Interviewer: A phenylalanine in a methionine-rich patch marks this site on a hemerythrin-like domain-containing protein from Alphaproteobacteria. The binder is a nanobody.

The target sequence is MNAHAEILSSHEDKEDLYYAVHKGLRLANARMLIALGQLDPFNENALASTVRQLCDHIDMGMSHLTHENNEVHTVVDQRLPGAADHAGEDHDHHVEAFDELRLLASELVAAEHDRPLWLRRLYQRFALFVADDFQHMHEEETVIMPKIEACFSAAEITGIRERIVAGIAPEKMVLFSRAMLGAASRPERIDMVTGMKAGMPGDVFRGFMANVMGAPWSFGQWDELEAQLC

The starting nanobody is EVQLVESGGGLVQPGRSLTLSCAASGFTVSNNVMTWYRQAPGKQRELVAFILSGSITYADSVKGRFTISRDNAKNSIYLQMNSLRPEDTALYYCAAIRFGGRNGLPARSYWGQGTQVTVSS

Here is the predicted structure of the unmutated complex.
């Protein structure tokens, strides 16, 4: 593809690789931060539930950065050497943060006498991760995505997204969809769910949405959405 | 090239068992919603079973008799059909729902050509 063709195609049909999923991840970060802040560490059921939520959150974050490393950064580096270096370094730091968060959660669960101390340490470390992750996602959206739009055709960008989602197991796709639909505006949610309905056999669509709409990620918004779609 | 190839169909007597296989190429079965459908002559295609998010759904008409399973090493899914009845006579299809559409939507459904199961005395 020549540079003139790239310029002409840059603003019309090129999808954003980051915006919708990053809205979901920002919401998931906010929900996890609130859950950790509200946790009564002496309520055993709440402790177990909140730690499971954190583990799922870390798994979702690992899946997201892994897909970006494998499918976005590799292609970007081939055409724009070095353009994804800082985002790749951020991902290395996030892997370290995830390891630290897992260890802190383990210490919290194992603590006999100092649960409030371990919970404070976990909360503060998670809050620092959220700050770093928000800054990191902003860079991807405002620095990397414009470079991709300038240098890749619409078809090439769609190919990147297709390769990313082809590697996502349905159970993780449920988690990502829950976060994305929960973070979406009402018109965006309607568009997303309408497209899912059109893109799946009816029985599969109903099964998928039953998994997506389940707690604990629901804020009641799903009841309203379901009524609008029937 | 994405392909789904069903096999294992045939003529069987009522009460007998049959195992259908679906071999996938061009994609990984564990990354897709894998589904069995069937279509009897003159009838609409109907769900038999699918695997989603670690759970399995069966049509009421086959519950307790049919079992869907997945073998990731062979990139295949199976349908074990026990206690077969004449009403189970149909063309059986394997299908995969692949995510990848815009806004996190399914991009495509892929369908095999089907394998015939005939249950007759």
């Amino acid at each position: 593809m020549n540079a003139h063709a790239e310029i002409l195609s840059s603003h019309e049909d090129k999808e954003d690789l980051y915006y919708a999923v990053h809205k979901g991840l920002r919401l998931a970060n906010a929900r996890m931060l609130i859950a950790l802040g509200q946790l009564d560490p002496f309520n055993e059921n709440a402790l177990a539930s909140t730690v499971r939520q954190l583990c799922d959150h870390i798994d979702m974050g690992m899946s997201h950065l892994t897909h970006e490393n494998n499918e976005v950064h590799t292609v970007v580096d081939q055409r724009l050497p070095g353009a994804a270096d800082h985002a790749g370094e951020d991902h290395d730091h996030h892997v370290e943060a995830f390891d630290e968060l897992r260890l802190l959660a383990s210490e919290l669960v194992a603590a006999e006498h100092d649960r409030p101390l371990w919970l404070r340490r976990l909360y503060q470390r998670f809050a620092l991760f959220v700050a770093d992750d928000f800054q990191h996602m902003h860079e991807e959206e405002t620095v990397i995505m414009p470079k991709i739009e300038a240098c890749f055709s619409a078809a090439e960008i769609t190919g990147i997204r297709e390769r990313i989602v082809a590697g996502i197991a349905p159970e993780k796709m449920v988690l990502f969809s829950r976060a994305m639909l929960g973070a979406a505006s009402r018109p965006e949610r309607i568009d997303m769910v309408t497209g899912m309905k059109a893109g799946m056999p009816g029985d599969v669509f109903r099964g998928f949405m039953a998994n997506v709409m389940g707690a604990p990620w629901s804020f009641g918004q799903w009841d309203e959405l379901e009524a609008q779609l029937c | 090239e994405v392909q789904l190839v069903e096999s294992g169909g045939g003529l069987v007597q009522p009460g007998r068992s049959l195992t259908l296989s679906c071999a996938a190429s061009g994609f990984t079965v564990s990354n897709n919603v894998m589904t069995w459908y069937r279509q009897a002559p003159g009838k609409q295609r109907e769900l038999v079973a699918f695997i989603l998010s670690g759970s399995i759904t069966y049509a009421d008409s086959v519950k307790g008799r049919f079992t869907i399973s997945r073998d990731n090493a062979k990139n295949s899914i199976y349908l074990q059909m026990n206690s077969l009845r004449p009403e189970d006579t149909a063309l059986y299809y394997c299908a995969a729902i692949r995510f990848g559409g815009r806004n996190g939507l399914p991009a495509r459904s892929y369908w095999g050509q089907g394998t015939q199961v005939t249950v007759s005395s």

How do they meet?

Designer: The target's Phe208 lies against the nanobody's Leu52 and Phe99, from the binding loops CDR2 and CDR3. Numbering runs sequentially along each chain, without an antibody scheme. Every complex here is a model, and every binding outcome a prediction rather than a measurement.

Interviewer: What does L52G do, given that leucine's contact with target Phe208?

Designer: Predicted binding is weaker, and the variant cannot be placed reliably. Glycine has no side chain, so it probably leaves the aromatic ring less covered.

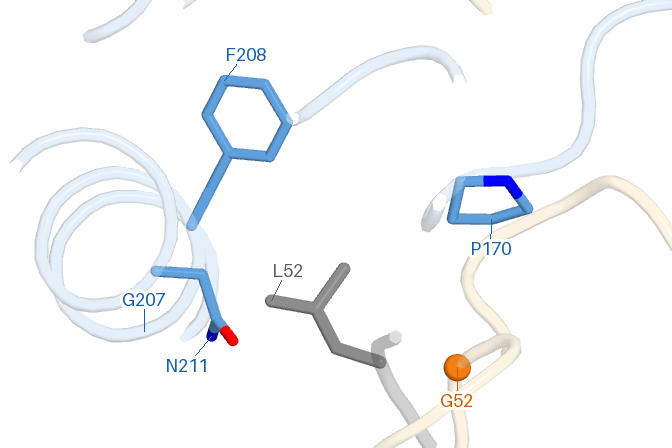
L52G is overlaid on the earlier pose, with the old side chain gray, the new residue orange, and target Pro170, Gly207, Phe208 and Asn211 blue. Each close-up shows one of several predicted models, with close polar atoms joined by dashes; the text follows the consensus of the predictions, so the two can differ.

Interviewer: In CDR3, Gly101 just grazes target Arg161. What about G101R?

Designer: It weakens predicted binding and leaves the pose uncertain. Placing one positive charge beside another may be the cause.

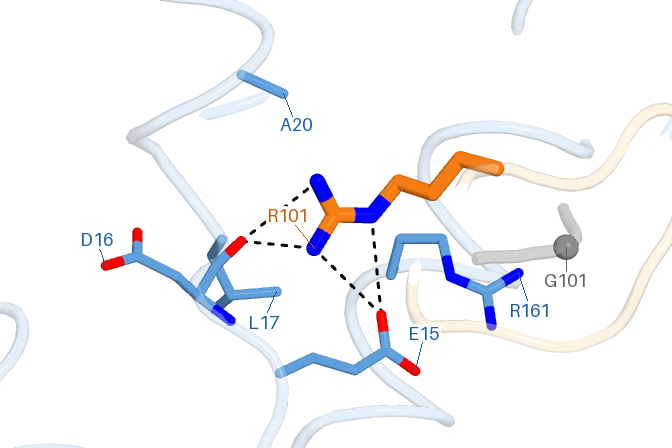
G101R is shown with target Glu15, Asp16 and Arg161.

Interviewer: And G101L, at that same glycine?

Designer: Predicted binding is much stronger, and this becomes the working design. Leu101 rests on target Val165, a hydrophobic pairing that plausibly helps. The loop's other contacts shift too: Arg102 trades target Glu15 for a salt bridge with Asp191, while Gly100 loses its backbone hydrogen bond to target Arg161.

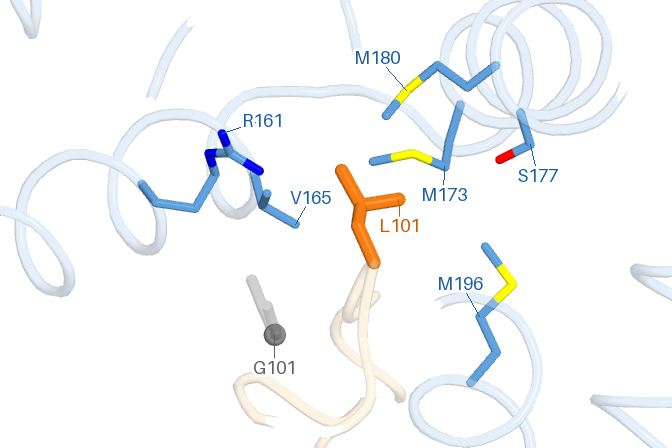
G101L is shown near target Arg161, Val165 and Met180, with the old binder overlaid on the new pose.

Interviewer: Val33 in CDR1 now touches target Pro170 and Val204. How does V33L fare?

Designer: It gives far weaker predicted binding. Leucine keeps target Pro170 and reaches Phe208 instead of Val204, while the binder's Phe99 loses its contact with Pro170. The longer side chain may crowd its neighbours.

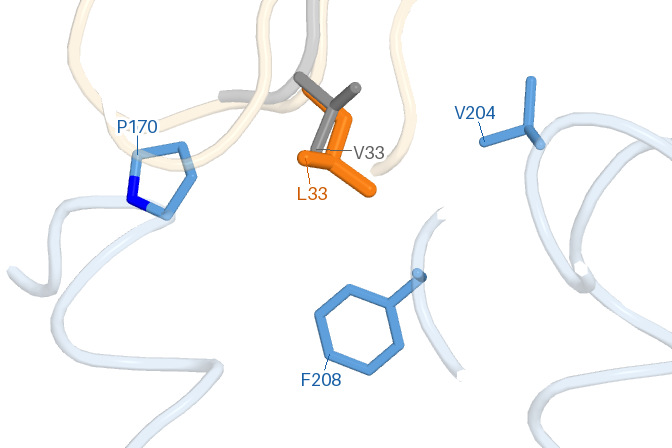
V33L appears beside target Pro170, Val204 and Phe208.

Interviewer: Next door, Asn32 only brushes target Pro170. What happens with N32H?

Designer: Predicted binding is much weaker, with no dependable pose. So faint a contact doesn't explain the loss, though the asparagine might help shape CDR1.

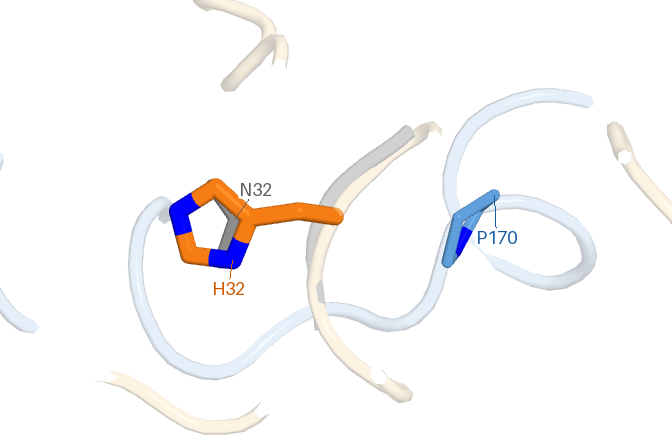
N32H is shown with target Pro170.

Interviewer: Phe50 in CDR2 sits against target Val204. What does F50H do?

Designer: That mutation greatly weakens predicted binding, and the complex is uncertain. Histidine's smaller, more polar ring is probably a poorer partner for valine.

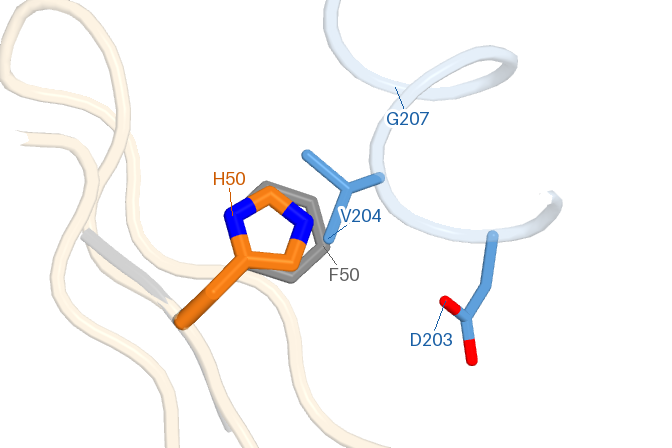
F50H appears with target Asp203, Val204 and Gly207.

Interviewer: Pro106 in CDR3 rests on target Gly195. What about P106E?

Designer: Predicted binding is stronger, so it joins G101L in the working design. Glutamate only skims target Arg161, Gly195 and Met196, but the binder's Ile97 and Phe99 gain contacts with target Val204 and Met196, respectively. Removing proline may let the loop settle, and a negative charge near the arginine could help.

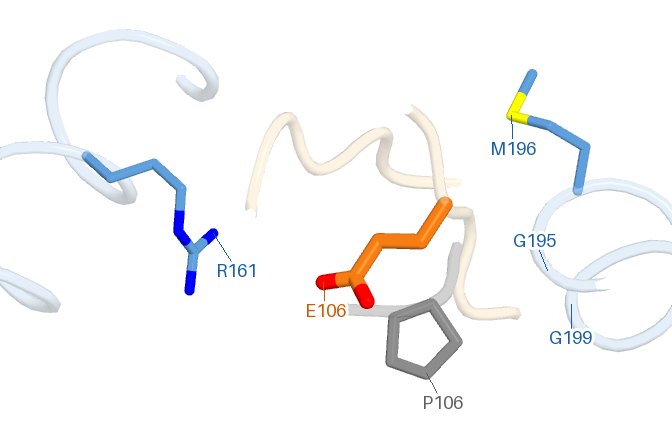
P106E is shown among target Arg161, Gly195, Met196 and Gly199.

Interviewer: In this working design, Val33 touches just target Pro170. How does V33L do here?

Designer: Predicted binding comes out weaker. Leucine again adds target Phe208, and the binder's Leu52 gains target Pro170 and Asn211. Extra contacts need not mean a better fit: compact valine seems to suit both backgrounds.

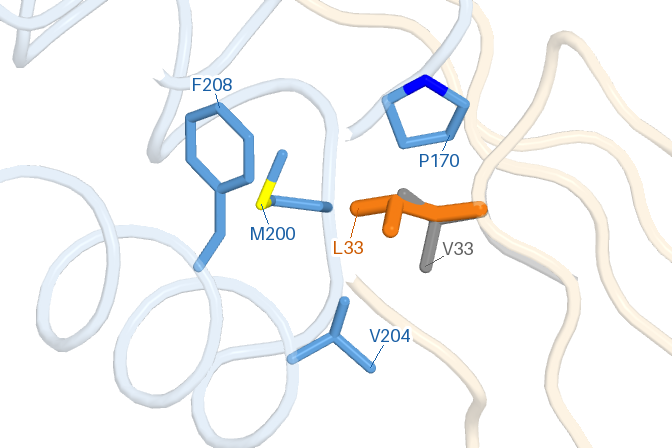
V33L appears with target Pro170, Met200, Val204 and Phe208.

Interviewer: One variant combines S53D, N103S and A107P. Ser53 in CDR2 lightly touches target Pro170, Glu171, Val174 and Asn211. In CDR3, Asn103 grazes target Asp16 and Ala20, and Ala107 lies on target Met196 and Gly199. The result?

Designer: Far weaker predicted binding, without a trustworthy pose. Aspartate might repel target Glu171, and proline might distort CDR3, but no single mutation can be blamed.

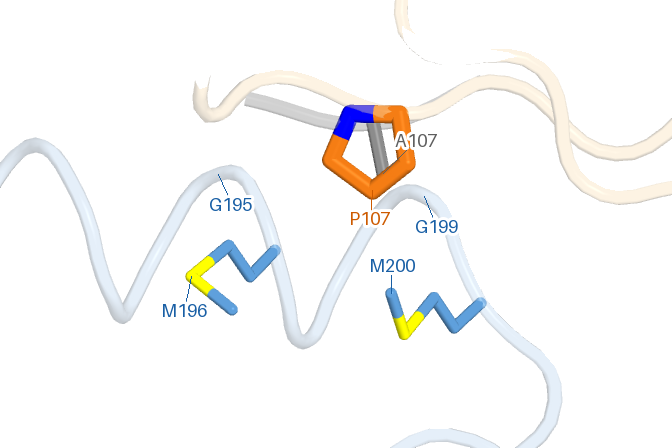
A107P is shown with target Gly195, Met196, Gly199 and Met200.

Interviewer: Asn31 in CDR1 hydrogen-bonds to the backbone of target Ala166 and lies along Ala166, Gly167 and Ile168. What follows from N31I?

Designer: Predicted binding becomes much weaker. Isoleucine touches target Ala166, Gly167 and Ala169, but its side chain cannot hydrogen-bond. That loss likely outweighs the gains, including a salt bridge from binder Arg108 to target Glu162.

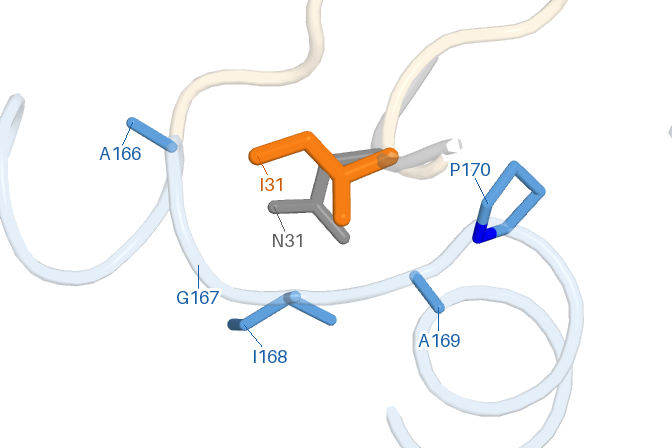
N31I appears beside target residues Ala166 through Pro170.

Interviewer: What about N32Y, L52S and S109Y together? Asn32 skims target Pro170, Leu52 covers target Phe208, and Ser109 in CDR3 hydrogen-bonds to target Gly199 through both backbone and side chain.

Designer: This variant is predicted to bind far more weakly, and its placement is unclear. Losing the leucine's packing or the serine's side-chain bond could matter, as could extra bulk at position 32. Their shares can't be separated.

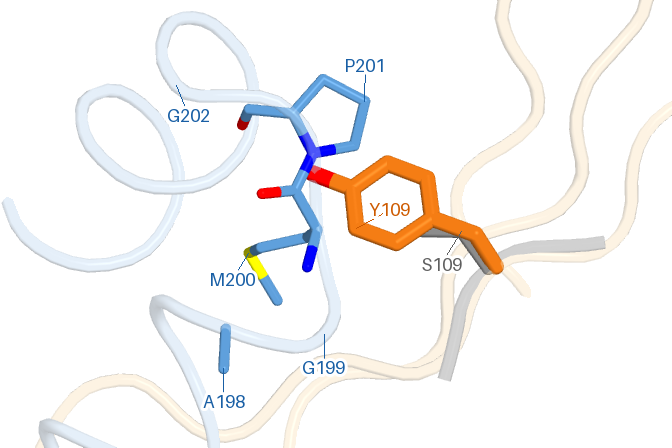
S109Y is overlaid on the earlier pose near target Gly199, Met200 and Pro201.

Interviewer: Another variant carries S30T, F50Y and L101G. Ser30 in CDR1 brushes target Ala169 and Pro170, Phe50 contacts target Asp203 and Val204, and Leu101 contacts target Arg161, Val165 and Met180. How does it compare?

Designer: Predicted binding is stronger, and all three enter the working design. Thr30 keeps the same light contacts, Tyr50 stays on target Val204, and Gly101's backbone hydrogen-bonds to target Arg161. Binder Arg102 gains a salt bridge with target Asp191, and binder Asn103 reaches target Met192. Leucine beat glycine earlier, so the preference at 101 may depend on its surroundings, or the other mutations may offset a cost.

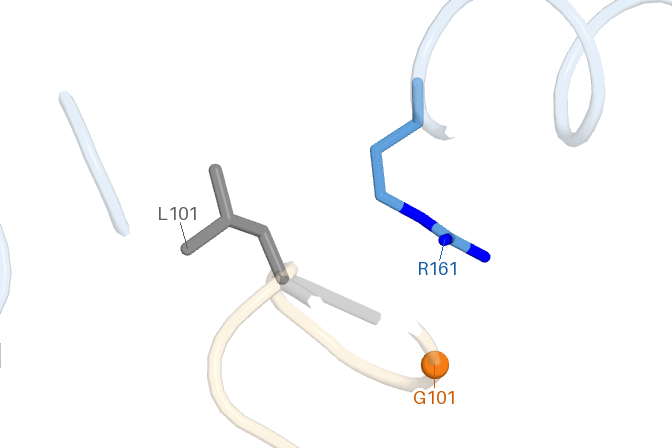
L101G is shown with target Arg161, with the old binder overlaid on the new pose.

Interviewer: And T35Y, G101E and L105Y? Framework Thr35 grazes target Val204, Gly101 has that backbone bond, and Leu105 in CDR3 nestles among target Ser177, Met180, Met192 and Met196.

Designer: Together they make predicted binding much weaker, and no reliable pose emerges. Either tyrosine might be too bulky, or the loop might need glycine's flexibility here, but the cause is unresolved.

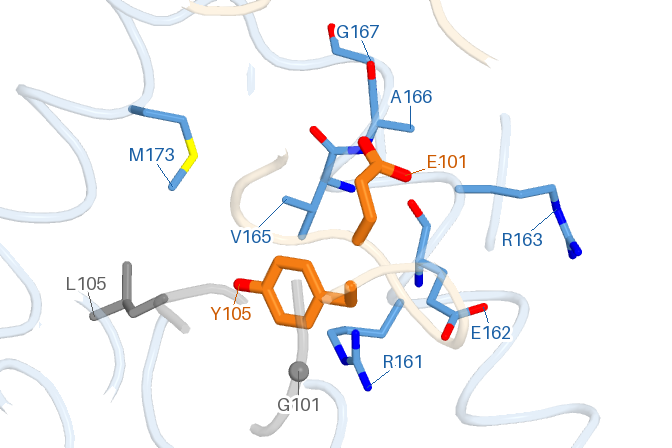
L105Y and G101E are overlaid on the earlier pose with target Arg161, Glu162, Val165 and Met173.

Interviewer: What does L105P alone do to that leucine's place among the methionines?

Designer: Predicted binding is far weaker. Proline keeps target Met192 and Met196 but misses Ser177 and Met180, and binder Arg102 loses its salt bridge. It probably underfills the patch while constraining the loop.

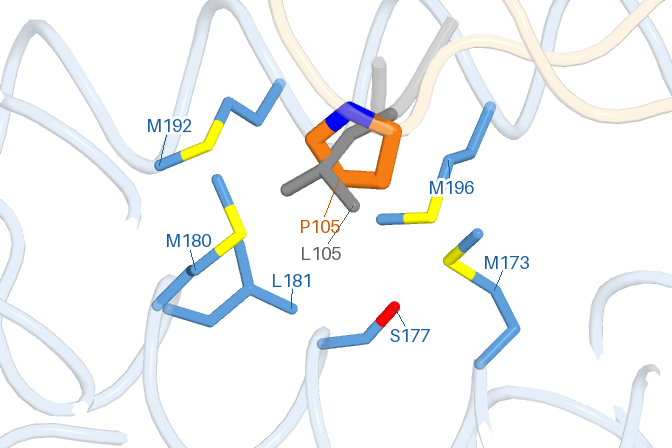
L105P appears among target Ser177, Met180, Met192 and Met196.

Interviewer: Arg108 in CDR3 hardly reaches target Gly199. What about R108N?

Designer: Predicted binding is essentially unchanged, and the working design keeps arginine. Asparagine makes the same glancing contact, suggesting this side chain contributes little.

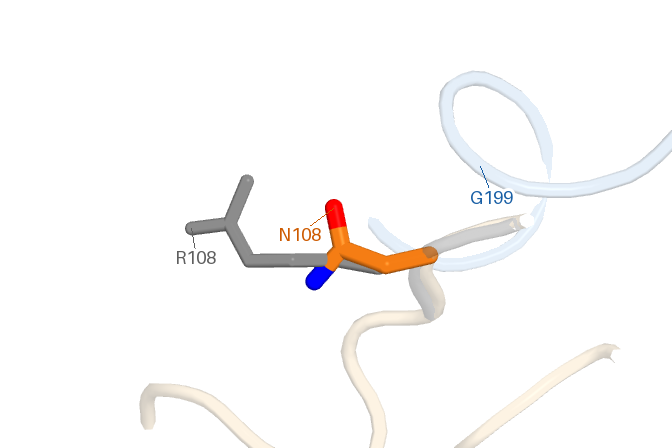
R108N is shown with target Gly199.

Interviewer: Which design comes out best overall?

Designer: The one carrying S30T, F50Y and P106E, with position 101 back at glycine. Its predicted binding is much stronger than the starting nanobody's, and its interface is modelled with confidence.

Its sequence is EVQLVESGGGLVQPGRSLTLSCAASGFTVTNNVMTWYRQAPGKQRELVAYILSGSITYADSVKGRFTISRDNAKNSIYLQMNSLRPEDTALYYCAAIRFGGRNGLEARSYWGQGTQVTVSS

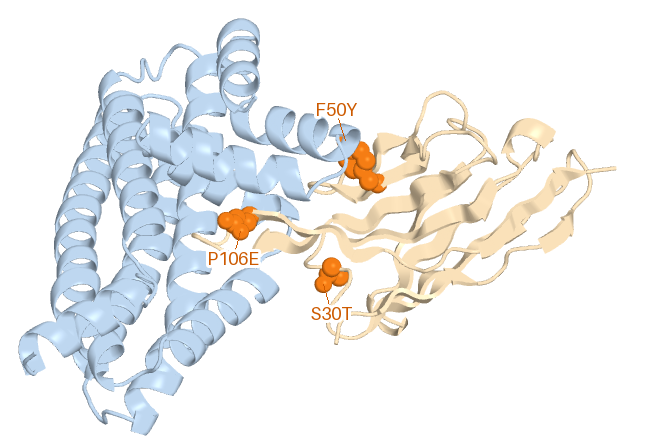
The final complex shows the target in pale blue, the binder in pale orange, and side chains differing from the start as orange spheres.

Interviewer: So what does this target want from a binder?

Designer: The predictions favor well-sized hydrophobic or aromatic side chains: Leu52 and Phe99 on target Phe208, Val33 on target Pro170, Tyr50 or Phe50 on target Val204, and Leu105 among the target's methionines. Around these, they favor polar links from Asn31 and Ser109 to the target's backbone, and from Arg102 to target Asp191. In CDR3, glutamate is preferred to proline at 106, while 101 takes leucine or glycine depending on context.

They argue against stripping the side chain from binder position 52, lengthening 33 or losing the hydrogen bond at 31, and against histidine at 32 or 50, arginine at 101 and proline at 105.